# A nanobody against Oxidation resistance protein 1

The starting design was a 113-residue nanobody (VHH) set against Oxidation resistance protein 1 from Chamydomonadales, possibly a single domain of it. Every structure and outcome here reflects a prediction of the interface, with nothing measured in a lab.

Target sequence: MRFVGEPSVILNDLQMRALASAVPPLERMKDWVLSYSTAKHGISLQTLYRRAVGGMPTILLVRDFGGFVFGCFTPDSWRVAPRYYGSGETFVFQLEPHRVAYPWRSMSKTKNDLFQYGTPECLAVGGVGHFAIWLDAELLSGSSGICGTFGSPCLANGEEFRVQHLEVWQTTQ

Starting nanobody: DVQLVESGGGLVQPGGSLRLSCAASESISSIPAMAWYRQGPGEQRELVAVITKRGKTSYADSVKGRFTISRDNAKNMVYLLMSNLRPEDTAVYYCNRLGLEPWGQGTQVTVSS

Co-folded model of the target and the binder:
Amino acid sequence: MRFVGEPSVILNDLQMRALASAVPPLERMKDWVLSYSTAKHGISLQTLYRRAVGGMPTILLVRDFGGFVFGCFTPDSWRVAPRYYGSGETFVFQLEPHRVAYPWRSMSKTKNDLFQYGTPECLAVGGVGHFAIWLDAELLSGSSGICGTFGSPCLANGEEFRVQHLEVWQTTQ
Amino acid sequence: DVQLVESGGGLVQPGGSLRLSCAASESISSIPAMAWYRQGPGEQRELVAVITKRGKTSYADSVKGRFTISRDNAKNMVYLLMSNLRPEDTAVYYCNRLGLEPWGQGTQVTVSS
């Protein structure tokens, strides 16, 4: 798996290798390009939607001010929608301080197939108990908690976190 | 679990107004977003309005300019003020933590002459 054209400002080599091992084999063989970066394109969820429109699959990466690195792999593009969307190939992960992937808990006793959600004011991943990742419209702060969609813990340095850097990566074709 | 109880629905004429209320069993001040959804006959539940804990709001295009979402953190209440109602607004309305389980029973709004 190669991030091409420019380096990530979030991932180091160890984190990149850990992420690559979690990505599906066919998607791992592809080149990935940066669609959106808060470091380059401004701090705006609306800019994220515009730059990432139609691009899929995606990798969304967050580094918080506590030094935690986490994110998600999504088979669908990011968009505003009236309800949760996406598919069971969606997963969340942490890359710092631990390197752990949390796939969909497809064998859950309760309905938990709540993957991606986008409004003009926020973006969310996971929807049972708590969001695995929730981000505000300015991409300055977010929330993470125990999420029944993925069986994931809080992925960030705390349930409320401040975004240092955010990136969205997509395949080229 | 946060329990959410919707109320204030009813029968109203086109052009009329209603205020929906949502009572939460626990504090909503730290919940990152609250929303109203609606489900019309034979339809899927769809997002109508969002309010974040910082007070930013957004609306579905079909209700923009006619509906106003608000929250009162001290009372653990979320409201939907609906004005200039149309027959197409007929639905069961749900208050929710932006799509998280569980859902309440909802409150019926019927717009008919």

Numbering is sequential along each chain, with no antibody scheme applied. In the nanobody's CDR1, Pro32 rested on target Phe131 and Trp134. In CDR2, Lys53 and Arg54 formed salt bridges with target Glu160 and Asp136, while Val50, Lys56 and Ser58 lay along target residues 119 to 121. From CDR3, Leu98 met target Tyr117 and Phe131, and Leu100 lay against the loop around His130. Framework residues also reached target Pro82, Arg83 and Tyr117.

Each candidate made changes to the nanobody and was compared with its parent, the best design up to that point.

## Val50Leu, Lys56Arg and Leu100Met

With Val50Leu, Lys56Arg and Leu100Met, the modelled interaction got stronger, and this candidate became the parent. Leu50 kept the contact with target Thr119 and extended to Glu121. Where Lys56 had only leaned on Glu121, arginine formed salt bridges with both Glu121 and Glu138 and touched Ala137. Met100 met the same target residues as leucine had: Gly127, His130 and Phe131. The salt bridges were a plausible source of the gain, though the three changes came together.

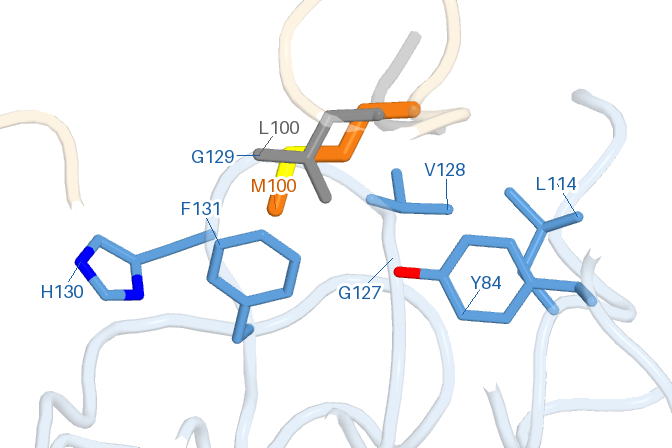
Leu100Met beside target Gly127, His130 and Phe131, with the old side chain in gray, the new one in orange and target residues in blue. The close-ups each come from a single predicted structure, whose polar contacts are dashed; some don't hold up in repeat predictions, and the text doesn't count them.

## Leu98Val

Leu98Val, in CDR3, was predicted to be damaging and was dropped. Leucine had spanned the target's Tyr117 and Phe131, whereas the shorter valine reached only Tyr117. The position seemed to need enough hydrophobic length to cover both rings.

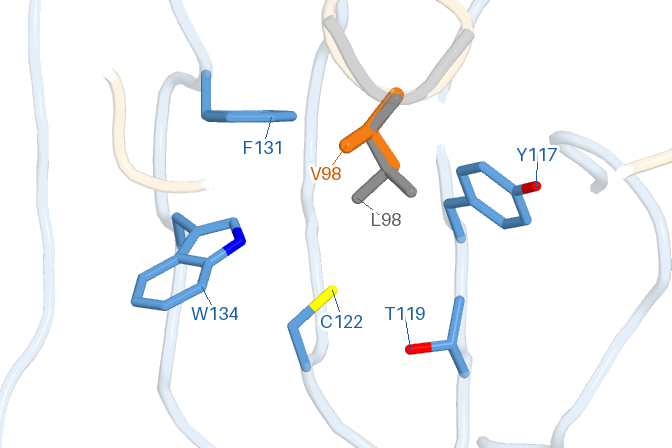
Leu98Val with target Tyr117, Phe131 and Trp134.

## Arg56Leu

Arg56Leu made the modelled interaction weaker, so arginine stayed. Leucine still lay against target Glu121, but lost Ala137 and both salt bridges. An uncharged side chain was probably a poor partner for two carboxylates, and a new contact between nanobody Glu101 and target Leu114 did not make up for it.

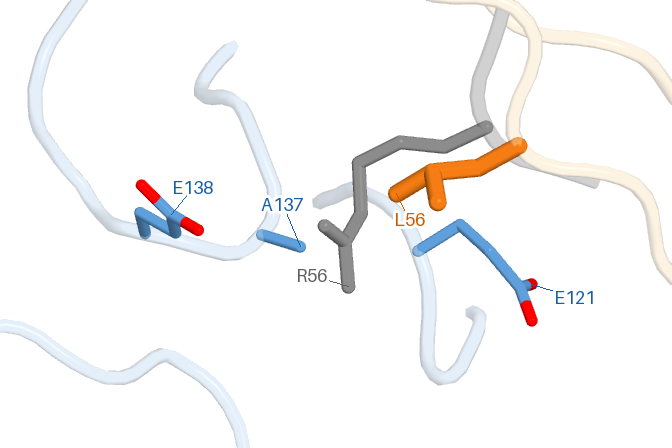
Arg56Leu with target Glu121, Ala137 and Glu138.

## Thr52His, Gly99Leu and Glu101Tyr

Combining Thr52His, Gly99Leu and Glu101Tyr was predicted to be severely damaging, and the parent was kept. No reliable binding pose emerged. In the parent, Thr52 had grazed target Glu121 and Trp134, Gly99 had brushed Tyr84, Leu114 and Tyr117, and Glu101 had rested on Lys111. All three replacements added bulk, so crowding was possible, but no single change could be blamed.

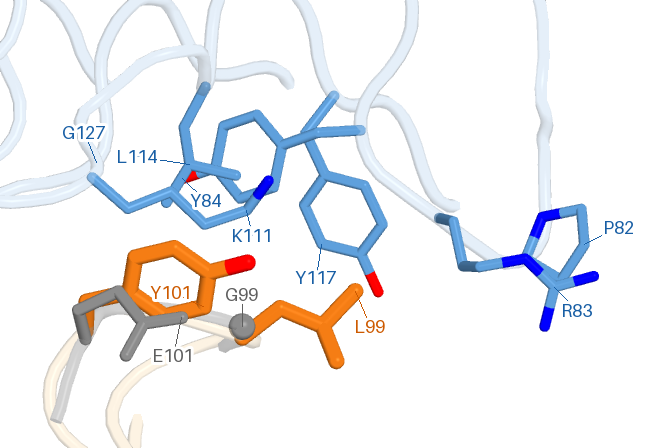
Gly99Leu and Glu101Tyr with target Tyr84, Lys111, Leu114 and Tyr117.

## Ile31Trp and Thr57Ile

The pair Ile31Trp and Thr57Ile was predicted to be advantageous, and both were carried forward. Ile31 in CDR1 had made no lasting contact, but tryptophan settled against target His130 and Phe131, rings well suited to a broad aromatic partner. Position 57 only skimmed target Glu121 before and after. Elsewhere, nanobody Met100 added target Val128, and Leu47 regained its starting contact and backbone hydrogen bond with Pro82. The contacts pointed to Trp31, although it was not tested alone.

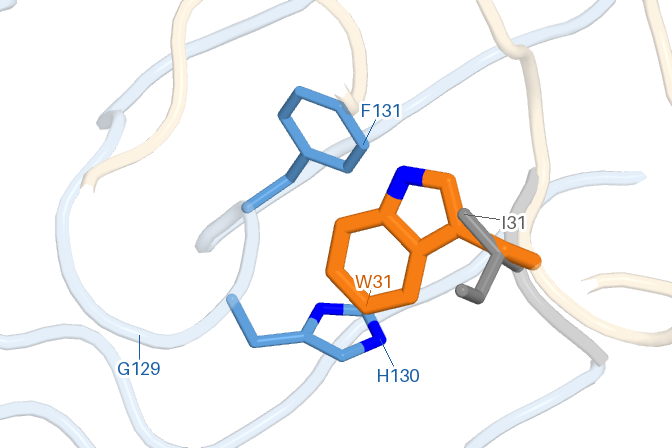
Ile31Trp with target Gly129, His130 and Phe131.

## Lys53Phe, Arg54Asn and Met100Ser

The modelled interaction got far weaker with Lys53Phe, Arg54Asn and Met100Ser, and none was kept. The complex could not be placed with confidence. These changes removed the charges that had paired with target Glu160 and Asp136, and put a small polar residue where methionine had covered Gly127, Val128, His130 and Phe131. Their separate costs remained unknown.

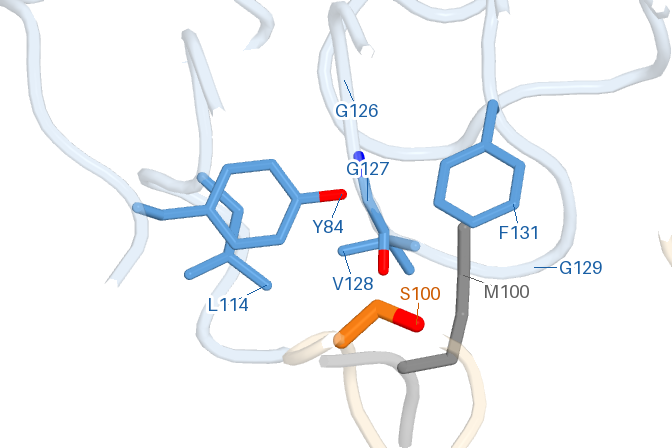
Met100Ser with target Gly127, Val128 and Phe131.

## Pro32Ser and Arg56Lys

Pro32Ser with Arg56Lys was predicted to be highly damaging, leaving the parent in place. Ser32 kept target Trp134 but lost Phe131, and neighbouring Trp31 came away from His130 and Phe131, suggesting that proline's rigid ring had helped position CDR1. Lys56 touched Glu121 without forming either of arginine's salt bridges, despite having the same charge. Nanobody Met100 also lost target Val128.

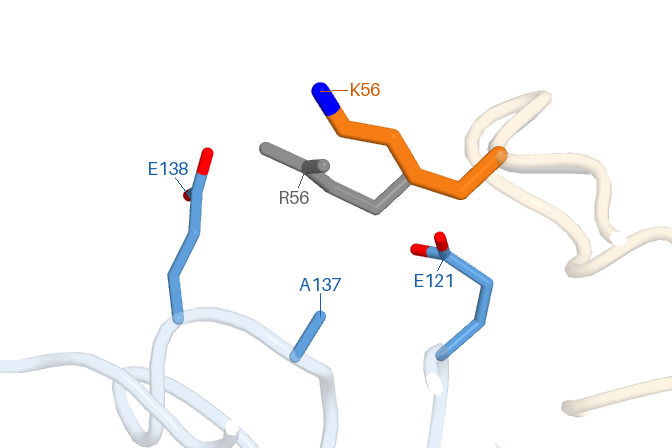
Arg56Lys with target Glu121, Ala137 and Glu138.

## Trp31Phe, Leu98Gln and Met100Leu

Trp31Phe, Leu98Gln and Met100Leu together left the modelled interaction much weaker and were discarded. The smaller ring of Phe31 did not hold on to target His130 or Phe131. Gln98 kept Phe131 and hydrogen-bonded to Trp134 but gave up Tyr117, while Leu100 lost Val128. Nanobody Arg45, Leu47 and Leu50 also lost interactions. Glu101 gained a backbone hydrogen bond to target Gly127, but the new polar bonds apparently could not offset the lost packing.

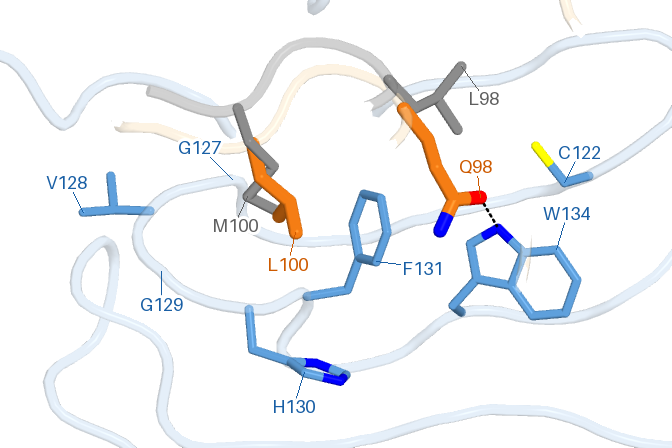
Met100Leu and Leu98Gln with target Val128, His130, Phe131 and Trp134.

## Thr52Arg

On its own, Thr52Arg was predicted to be very damaging, and threonine was retained. Threonine had barely reached target Glu121 and Trp134, whereas arginine formed salt bridges with Asp136 and Glu138, and nanobody Met100 picked up Gly129. However, framework Gln44 and Arg45 lost their hold on target Arg83, and Leu47 lost its backbone hydrogen bond to Pro82. Accommodating the long side chain may have shifted the whole nanobody, for the sake of acids that Arg54 and Arg56 already engaged.

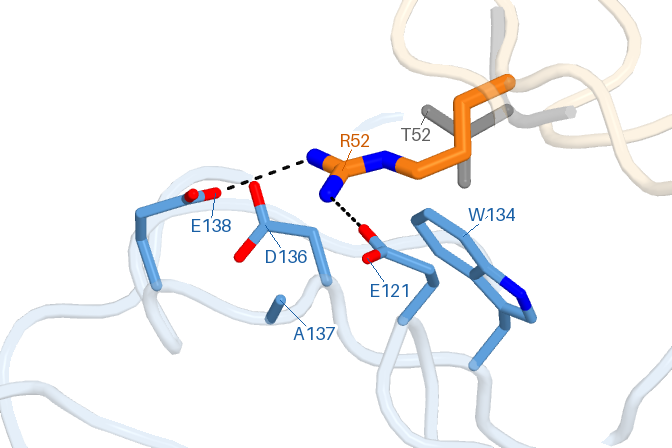
Thr52Arg with target Trp134, Asp136 and Glu138.

## Arg97Val, Leu98Ile and Gly99Leu

Three adjacent CDR3 changes, Arg97Val, Leu98Ile and Gly99Leu, made the modelled interaction far weaker and were not adopted. No trustworthy pose was found. Arg97 and Gly99 had only brushed the target, while Leu98 had bridged its Tyr117 and Phe131. Two β-branched residues and the loss of a flexible glycine may have reshaped the loop.

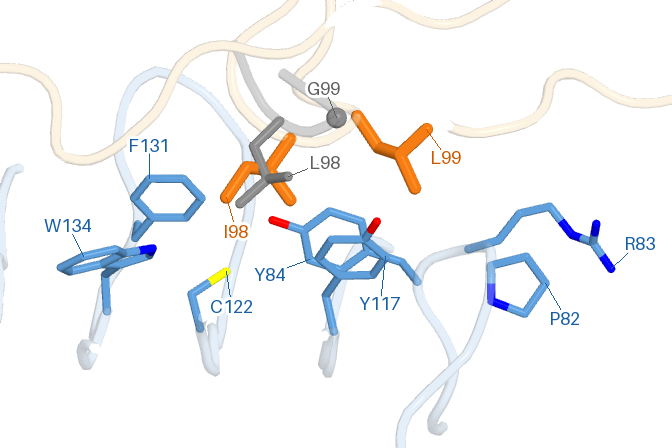
Leu98Ile and Gly99Leu with target Tyr84, Tyr117 and Phe131.

## Arg56Lys, Ser58Leu and Met100Leu

The candidate carrying Arg56Lys, Ser58Leu and Met100Leu had a much weaker modelled interaction and was set aside. Lysine paired with target Glu138 alone, where arginine had held Glu121 too. Leu58 kept Pro120 but lost Glu121, and Leu100 again missed Val128. Nanobody Arg97 and Glu101 gained hydrogen bonds to the target's backbone, but Trp31 left His130 and Phe131, and Arg45 lost its bond to Arg83. The losses were too widespread to assign to one change.

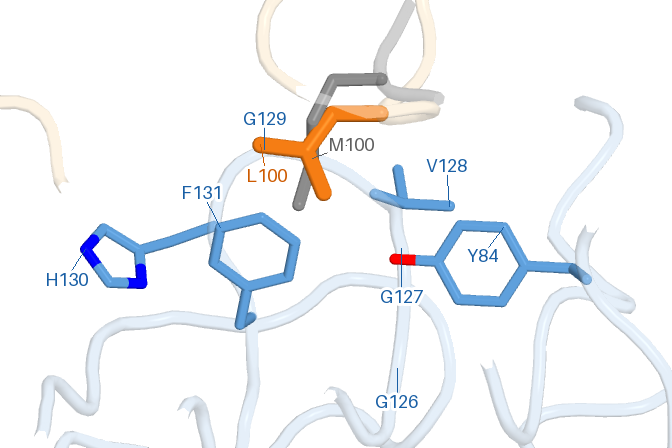
Met100Leu with target Gly127, Val128, His130 and Phe131.

## Lys53Trp

Lys53Trp strengthened the modelled interaction and gave a new parent. The salt bridge to target Glu160 was replaced by packing against Trp134, Gly142, Ser143 and Glu160 itself, and nanobody Arg54 recovered its hydrogen bond to Ser141. Covering this stretch of strand with a large, flat indole was probably worth more than one ion pair. Phenylalanine here had been tried only alongside two other changes, so whether a smaller ring would serve remained open.

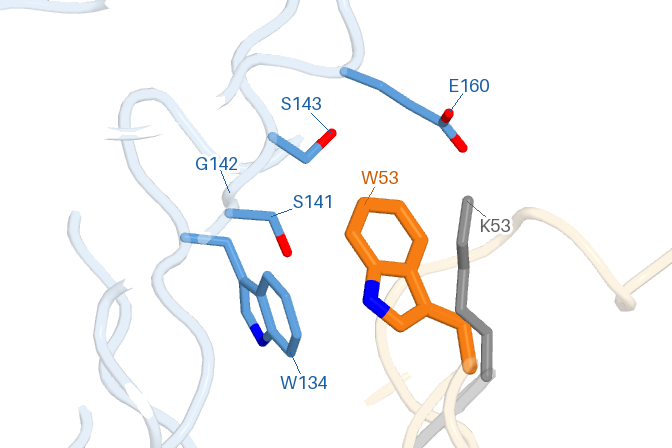
Lys53Trp with target Trp134, Gly142, Ser143 and Glu160.

## Ser30Phe and Leu50Gly

Ser30Phe plus Leu50Gly was predicted to be strongly damaging, and neither was kept. Ser30 had grazed target Glu160, and phenylalanine found no stable partner. Gly50 had no side chain to rest on target Thr119, and nanobody Ser58 lost Pro120. Removing leucine likely left a gap in the interface.

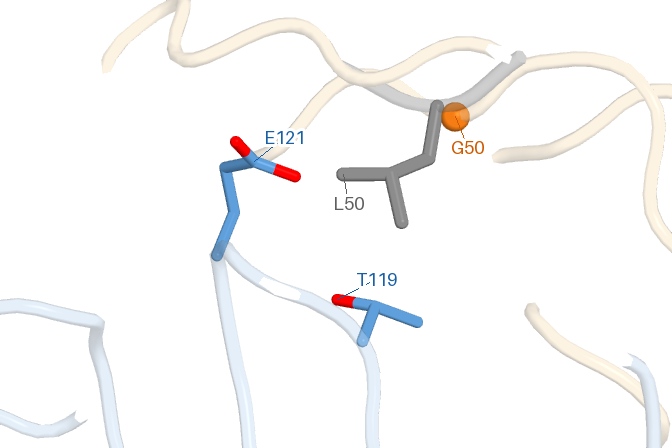
Leu50Gly with target Thr119 and Glu121.

## Arg56Gln and Leu98Val

With Arg56Gln and Leu98Val, the modelled interaction got far weaker, and the parent stood. Neutral glutamine only skimmed the target's acidic patch, forming no salt bridges, and Val98 again fell short of Phe131. Nanobody Pro32 gained target Ser143 and Ser58 traded Pro120 for Glu121, while Arg45 lost its bond to Arg83. Both changes repeated weaknesses seen in earlier candidates.

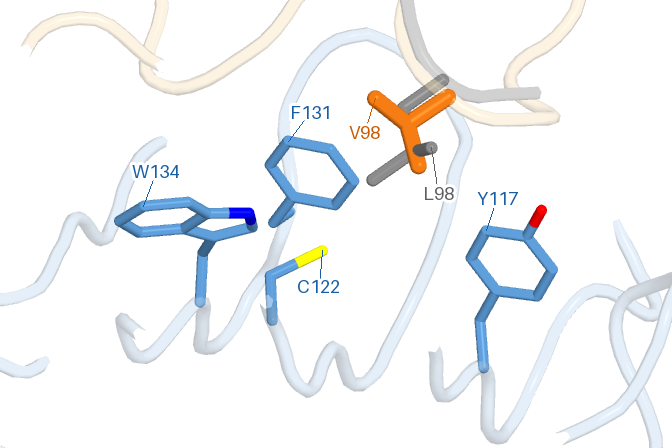
Leu98Val with target Tyr117, Phe131 and Trp134.

## Thr52Asn and Gly99Asn

Thr52Asn and Gly99Asn were together predicted to be severely damaging and were not carried forward. The candidate had no dependable pose. In the parent, Thr52 had rested on target Trp134, and Gly99 had lightly touched Tyr84 and Leu114. These modest contacts did not explain so large a drop, though both sites may have had little spare room.

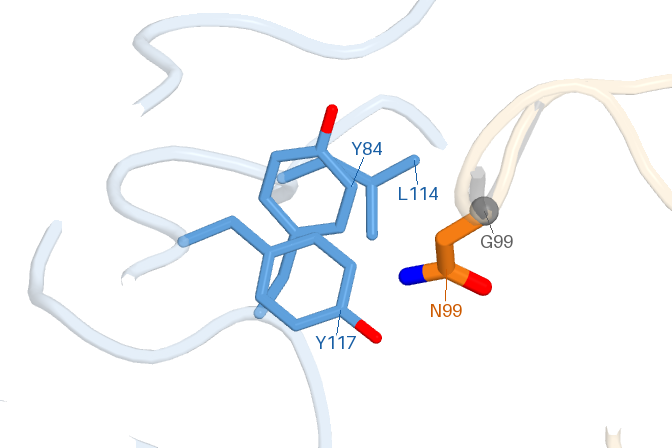
Gly99Asn, with the candidate overlaid on the parent's pose, beside target Tyr84, Leu114 and Tyr117.

## The final design

The best design overall was the Lys53Trp candidate, which also carried Ile31Trp, Val50Leu, Lys56Arg, Thr57Ile and Leu100Met. Its modelled interaction was far stronger than the starting design's, and its interface was predicted with confidence.

Final nanobody: DVQLVESGGGLVQPGGSLRLSCAASESISSWPAMAWYRQGPGEQRELVALITWRGRISYADSVKGRFTISRDNAKNMVYLLMSNLRPEDTAVYYCNRLGMEPWGQGTQVTVSS

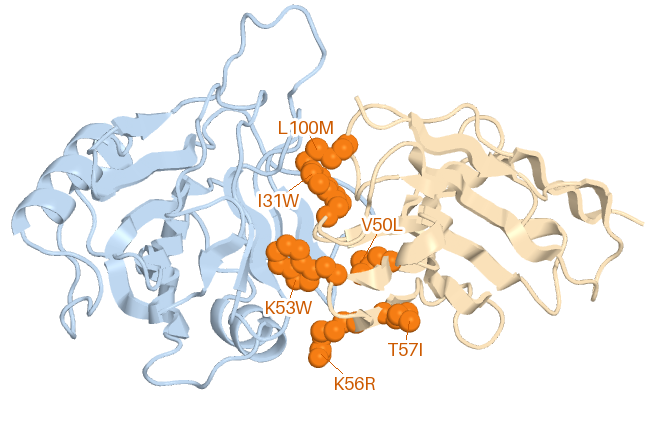
The whole final complex, with the target in pale blue, the nanobody in pale orange and side chains that differ from the start as orange spheres.

## What this target wants from a binder

The predictions favored broad coverage of the target's aromatic residues. Nanobody Trp31, Pro32, Leu98 and Met100 surrounded target Phe131, with Leu98 long enough to reach Tyr117 as well, while Trp53 covered Trp134 and the neighbouring strand. The best-supported choices were leucine at 98, tryptophan at 53 and arginine at 56, each tested by a single change.

At the target's acidic patch, the predictions favored Arg56, which could engage Glu121 and Glu138 at once, alongside Arg54 on Asp136. They also favored designs with a hydrophobic side chain at 50 against target Thr119 and with the framework anchors intact: Tyr37 on Tyr117, and Gln44 and Arg45 on Arg83.

The changes to avoid were shortening Leu98, neutralizing Arg56 and enlarging Thr52. Every candidate that replaced Gly99 also lost a reliable pose, though each carried other changes. New salt bridges or hydrogen bonds were not predicted to help when they came at the cost of existing packing or framework contacts.